Interviewer: The target is an OsmC-like protein from Brevibacillus, and the binder is a minibinder of 82 residues.

Target sequence: MQFTQMNQNLQTTLPYGNLTISSDRQQGFKPIDLLVSAIAGCSQIVFTRILEKKRISYNSLTLHVDAVQSENAPNPLTKISLIYTITGSDLVQEKLDKALRLVPPNCTIIQSLHPNTEVVEQVIISKA

Starting design: SNFDLDRVRRRMERLGEFDLPTDALNVGFDGADRLGAELDDPRASDRERREIERLLDALFDVMVEVAAGVMARRAARAAANQ

Computed backbone of the complex, before any changes:
Amino acid sequence: MQFTQMNQNLQTTLPYGNLTISSDRQQGFKPIDLLVSAIAGCSQIVFTRILEKKRISYNSLTLHVDAVQSENAPNPLTKISLIYTITGSDLVQEKLDKALRLVPPNCTIIQSLHPNTEVVEQVIISKA
Amino acid sequence: SNFDLDRVRRRMERLGEFDLPTDALNVGFDGADRLGAELDDPRASDRERREIERLLDALFDVMVEVAAGVMARRAARAAANQ
């Protein structure tokens, strides 16, 4: 991948589209927000693959990701919490919890984090 | 079903013990694909479908156990290196 500086921001063209990276959220995506988005995306891809292979059907899936950075510069990521909300008619909490436990060991992005970064996953069944 | 869960379990457990979690879980996912194909066969009786579903659930239980073991061993190594 090739990145070009433009107006003190970094720009690239990826296969799906253009990406602008900035320290100012009004000008582009902040690096920490891209990291959190990559973790969320990787987690969701793995989780839904596992649900499909377990033959668990669902109607909707929402992921909330909460990221905690150290107070000490350069403020590395110390904890990330992934909270899924799932809707569907025949969902069983225990089966969802077991499927979710398989996400971190199968998620390339989570496995690329510092070993001391705490990763917590939770899935909540919601009424549609 | 001709699916041999005990043989697949032993293979996954050995791969996990050698710290090959990707290989171990790929063995598990391949087993899930094979069981899924049997479950999709319209000729399967209700009794056969229930058996295949039990095997699929048991296979994922093994995958969870193997993954947890690898994570625990890696955490222990990280703590020892501090």
């Amino acid at each position: 991948m090739q990145f070009t500086q433009m107006n003190q921001n970094l720009q690239t063209t990826l296969p799906y589209g253009n990406l602008t990276i900035s320290s100012d959220r009004q000008q582009g995506f902040k690096p920490i927000d891209l990291l959190v988005s990559a973790i969320a995306g990787c987690s969701q891809i793995v989780f839904t693959r596992i649900l499909e292979k377990k033959r668990i059907s669902y109607n909707s899936l929402t992921l909330h990701v909460d990221a905690v950075q150290s107070e000490n510069a350069p403020n590395p990521l110390t904890k990330i919490s992934l909270i899924y909300t799932i809707t569907g008619s025949d969902l069983v909490q225990e089966k969802l919890d077991k499927a979710l436990r398989l996400v971190p060991p199968n998620c390339t992005i989570i496995q690329s984090l510092h070993p001391n970064t705490e990763v917590v996953e939770q899935v909540i069944i919601s009424k549609a | 079903s001709n699916f041999d869960l005990d043989r697949v379990r032993r293979r996954m457990e050995r791969l996990g013990e050698f710290d090959l979690p990707t290989d171990a879980l790929n063995v598990g996912f391949d087993g899930a694909d094979r069981l899924g194909a049997e479950l999709d066969d319209p000729r399967a009786s209700d009794r056969e479908r229930r058996e295949i579903e039990r095997l699929l659930d048991a296979l994922f239980d093994v995958m969870v156990e193997v993954a947890a073991g690898v994570m625990a061993r890696r955490a222990a190594r990280a703590a020892a290196n501090q």

What is the site like?

Designer: It is largely helical and rich in positive charge, from the target's R49, K53, K54, R55, K95, K98 and R101. Its I50, L102, P104 and P105 offer nonpolar surface, while N106 and Q111 offer hydrogen bonds. The binder meets it mainly with helices 2 and 3. All structures and outcomes here are model predictions, not experimental measurements.

Interviewer: Each step edits the working design, the best binder so far. What happens with F29L?

Designer: F29, on helix 2, rests against the target's I50, K53 and N106. With leucine, predicted affinity is about unchanged. L29 touches the target's R49 and K53. Nearby, the binder's P21 replaces L25 against the target's P105, and its T22 hydrogen-bonds to the target's N106. Gains and losses may cancel, and the start remains the working design.

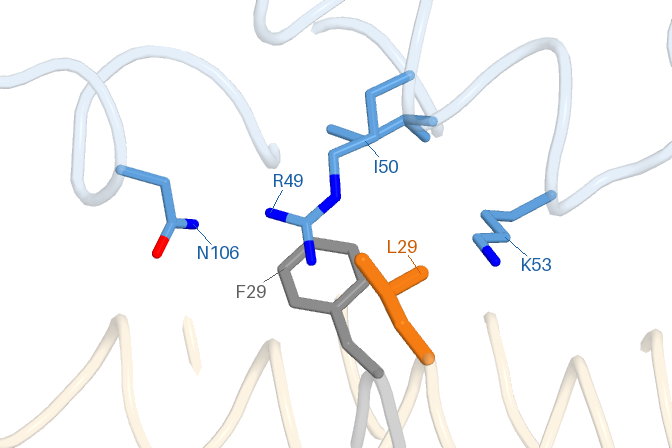
F29L near target residues R49, I50, K53 and N106, with the old side chain gray, the new one orange and the target's residues blue. The close-ups each come from a single predicted structure, whose polar contacts are dashed; some don't hold up in repeat predictions, and the text doesn't count them.

Interviewer: And F60Y, on helix 3?

Designer: F60 lies against the target's K53, K54 and L102. The modelled interaction gets weaker, so the edit is dropped. Tyrosine keeps K54 and L102 and hydrogen-bonds to the backbone of K53. That bond may not repay the cost of taking the hydroxyl out of water.

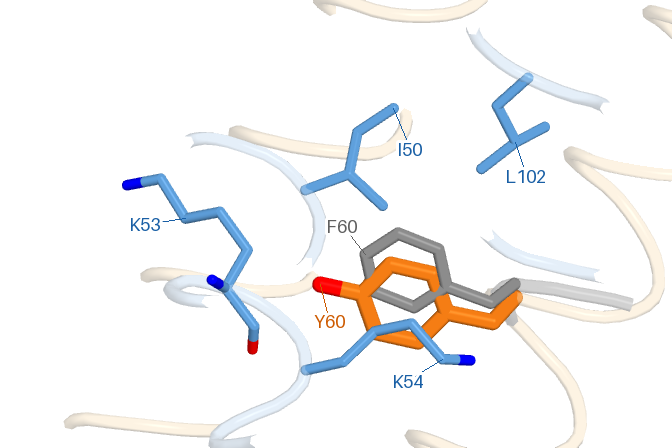
F60Y with the target's I50, K53, K54 and L102.

Interviewer: What about L56D?

Designer: L56, also on helix 3, leans on the target's K54. This edit is expected to enhance affinity greatly. Aspartate forms a salt bridge with that lysine, probably a better match for such a positive patch. The binder's P21 and T22 also engage the target's P105 and N106, while its L25, F29 and F60 give up some packing. L56D enters the working design.

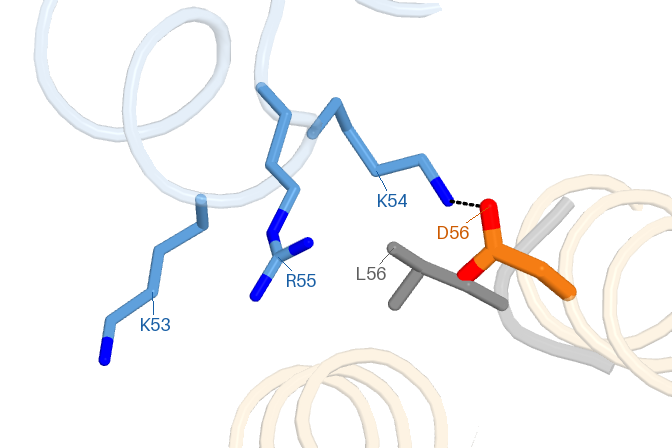
L56D beside the target's K53, K54 and R55.

Interviewer: How does F29W fare?

Designer: F29 now touches the target's I50 and K53. Tryptophan is expected to reduce affinity, and it is not kept. It retains those partners, reaches L102 and hydrogen-bonds to N106, but the binder's P21 and T22 lose their hold on the target's P105 and N106. The larger ring may gain contacts at its neighbours' expense.

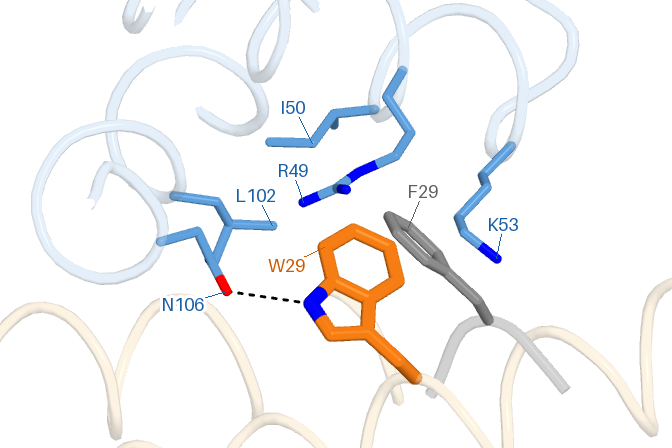
F29W among the target's R49, I50, K53, L102 and N106.

Interviewer: What does R74P do?

Designer: R74, on helix 3, hydrogen-bonds to the target's Q111. The modelled interaction gets much weaker, so arginine stays. Proline finds no lasting partner, and the binder's P21 and T22 disengage. Lacking a backbone amide hydrogen, proline probably disturbs the helix as well as removing the bond to Q111.

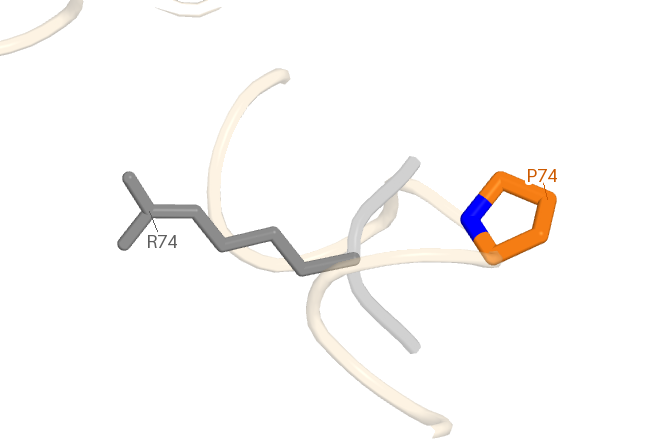
R74P with the old binder laid onto the new pose and no target residue near enough to draw.

Interviewer: And A67I?

Designer: A67 sits on helix 3 against the target's L102. Isoleucine is expected to reduce affinity and is set aside. It keeps L102 and adds P105, so the contacts don't explain the result. A side chain that branches close to the backbone may fit awkwardly here.

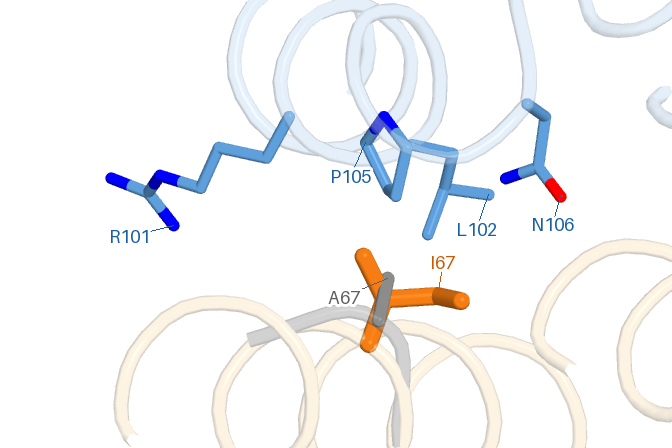
A67I near the target's R101, L102, P105 and N106.

Interviewer: What comes of F60S?

Designer: In the working design, F60 spans the target's K54, K98, A99 and L102. The modelled interaction holds about steady, and phenylalanine stays. Serine hydrogen-bonds to K54, while the binder's V64 loses the target's L102. The polar contact may offset the lost packing, or the ring may contribute less than its reach suggests.

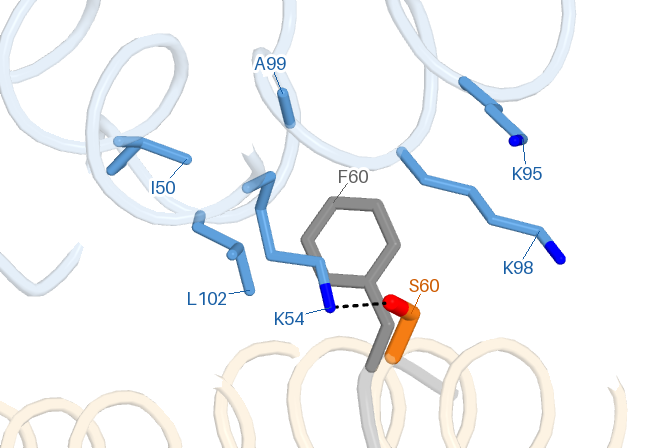
F60S with the target's I50, K54, K95, K98, A99 and L102.

Interviewer: The next step pairs F29V with D56Q. What happens?

Designer: F29 contacts the target's I50 and K53, and D56 has its salt bridge to K54. Together the edits are expected to reduce affinity sharply, and neither is kept. Valine touches only K53, with the binder's L25 picking up I50, and glutamine merely grazes the target's R55. The lost charge pair is a plausible cause, but this step cannot separate the edits.

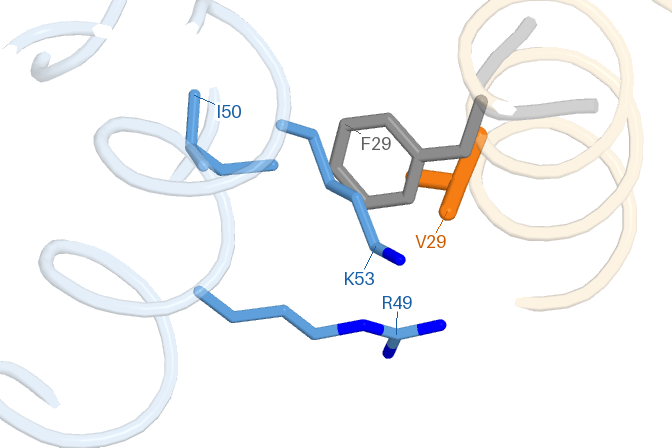
F29V beside the target's R49, I50 and K53.

Interviewer: What about P21N?

Designer: P21, early in helix 2, nestles against the target's P105. With asparagine the modelled interaction gets far weaker, so proline remains. N21 hydrogen-bonds to the backbone of P105, and the binder's A67 gains contact with that residue, but its T22 loses its bonds to the target's N106. Proline's rigidity may be what positions T22.

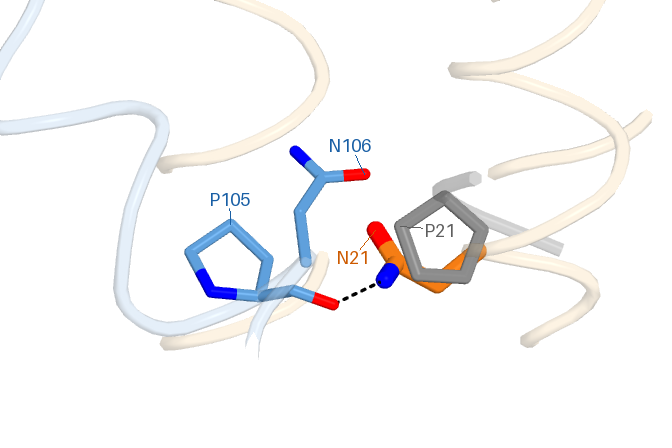
P21N with the target's P105 and N106.

Interviewer: And A67I together with R74H?

Designer: A67 meets the target's L102, and R74 bonds to its Q111. The pair is expected to reduce affinity greatly and is dropped. Isoleucine again adds P105, histidine has no stable target contact, and the binder's T22 loses its backbone bond to the target's N106. Since A67I alone costs less, histidine probably adds to the damage, perhaps by being too short to reach Q111.

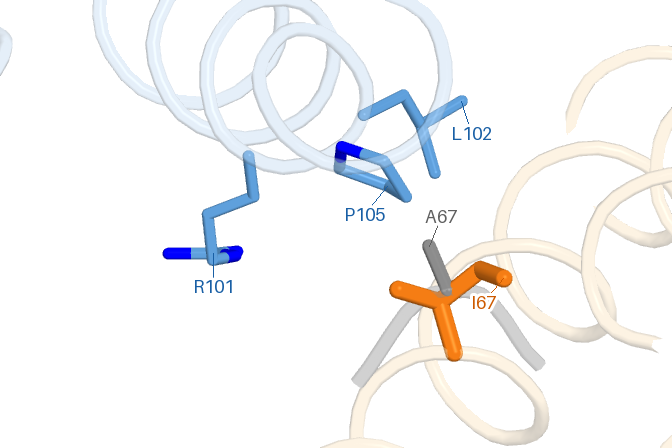
A67I beside the target's R101, L102 and P105.

Interviewer: How does V64I turn out?

Designer: V64, on helix 3, fits against the target's K98, R101 and L102. The modelled interaction gets weaker, and valine stays. Isoleucine keeps K98 and L102 but loses R101, while the binder's A67 gains the target's P105. The extra carbon may shift an already snug fit.

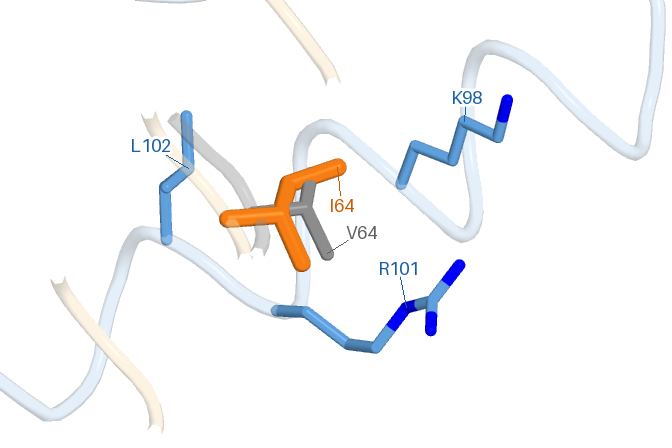
V64I among the target's K98, R101 and L102.

Interviewer: What of L25N with A67F?

Designer: L25, on helix 2, touches the target's L102 and N106, and A67 also touches L102. The modelled interaction gets much weaker, so neither edit carries forward. Asparagine keeps only N106, and phenylalanine lies against P105, leaving both off L102. The binder's P21 and T22 lose their contacts too. Lost nonpolar packing, crowding by the ring, or both could be responsible.

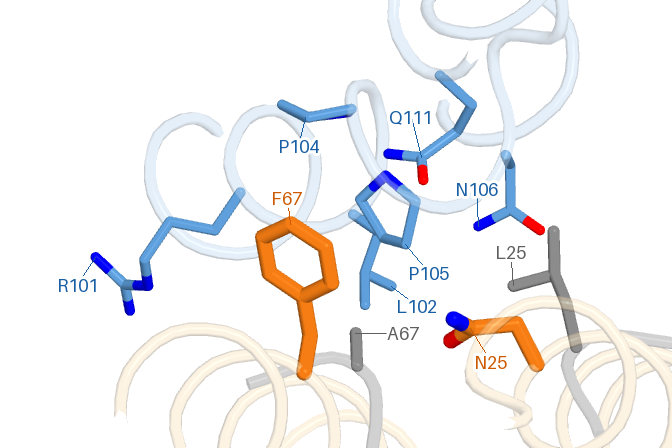
L25N and A67F near the target's R101, L102, P104, P105, N106 and Q111.

Interviewer: What does F29L do in the current working design?

Designer: F29 lies against the target's I50 and K53. Here leucine is expected to enhance affinity, and it is adopted. It keeps both partners, while the binder's L25 gains the target's I50 and its F60 gains the target's K95. A smaller side chain may let the helices settle closer. The same edit is neutral without L56D, so its value appears to depend on its surroundings.

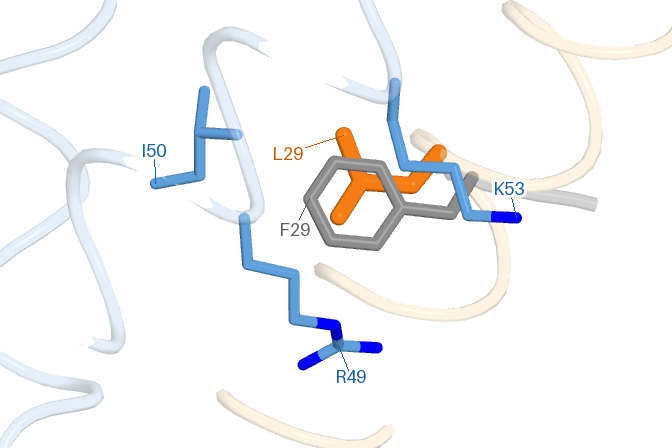
F29L with the target's R49, I50 and K53.

Interviewer: And A67E?

Designer: A67 now only brushes the target's R101, L102 and P105. The modelled interaction gets stronger, and the edit joins the working design. Glutamate lies along L102 and P105 and hydrogen-bonds to N106, although the binder's V64 loses the target's R101. Unlike isoleucine, it has a flexible stem and a polar tip, which may suit this mixed surface.

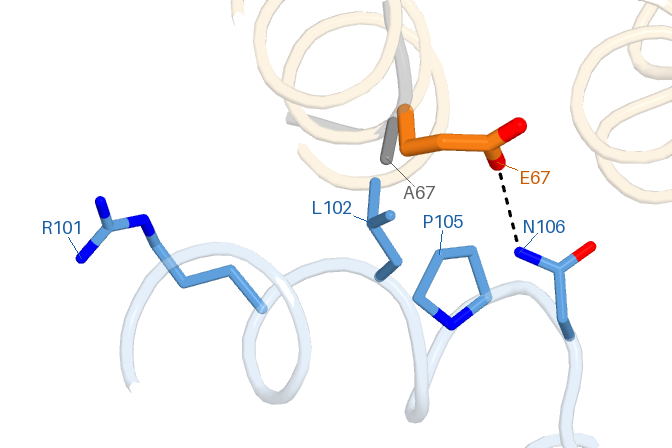
A67E near the target's R101, L102, P105 and N106.

Interviewer: What happens with A32F and G36Y, both on helix 2?

Designer: A32 scarcely reaches the target's K53 and K54, and G36 has a backbone hydrogen bond to its R55. The pair is expected to enhance affinity, and both edits are kept. F32 presses against K54, while Y36 hydrogen-bonds to K54 and lies against it and R55. The binder's L29 loses the target's I50. The rings probably cover the long carbon stems of these basic residues, though neither edit can be credited alone.

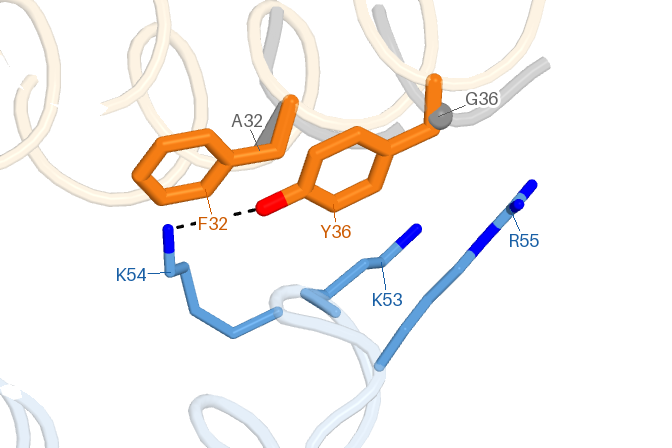
G36Y and A32F beside the target's K53, K54 and R55.

Interviewer: How about M71F?

Designer: M71, on helix 3, rests on the target's P104 and P105. Phenylalanine makes the modelled interaction weaker, so methionine stays. The ring touches the same prolines, but the binder's E67 loses its contact with P105. A flexible chain may share this surface more easily than a rigid ring.

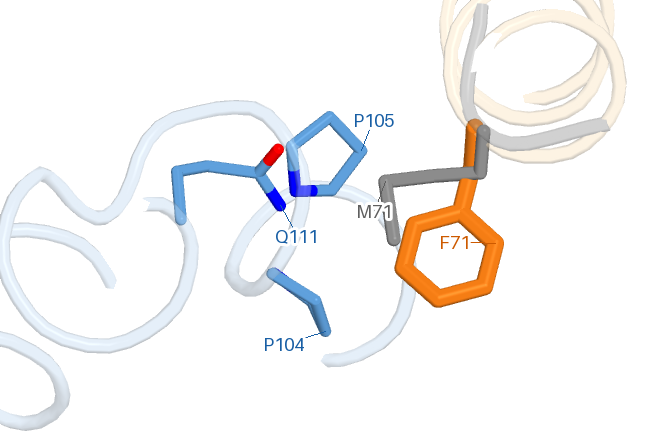
M71F with the target's P104, P105 and Q111.

Interviewer: Which variant ranks best overall?

Designer: The one carrying F29L, A32F, G36Y, L56D and A67E. Its modelled interaction is far stronger than the start's, and its interface is predicted with confidence.

Final design: SNFDLDRVRRRMERLGEFDLPTDALNVGLDGFDRLYAELDDPRASDRERREIERLDDALFDVMVEVEAGVMARRAARAAANQ

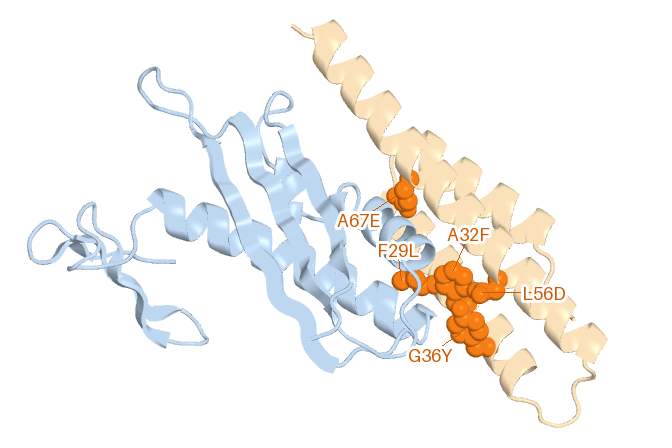
The whole final complex, with the target pale blue, the binder pale orange and side chains that differ from the start as orange spheres.

Interviewer: So what does this target want from a binder?

Designer: The predictions favor acidic side chains facing its basic ones. The binder's D33, D40, D56 and D61 pair with the target's K53, R55, K54 and K98 respectively, though only position 56 is varied here. They also favor aromatic residues at binder positions 32 and 36, taken together, over the target's K54 and R55.

Around the target's L102, P105 and N106, the favored binder has proline at 21, hydrogen-bonding threonine at 22, leucine at 25, compact valine at 64, glutamate at 67 and flexible methionine at 71. Leucine suits position 29, and arginine at 74 reaches the target's Q111. Position 60 keeps phenylalanine but tolerates serine.

The predictions argue against tryptophan at 29, tyrosine at 60, isoleucine at 64 or 67 and phenylalanine at 71, and strongly against asparagine at 21 or proline at 74. A new contact is not enough on its own, so each edit has to be weighed against what its neighbours gain or lose.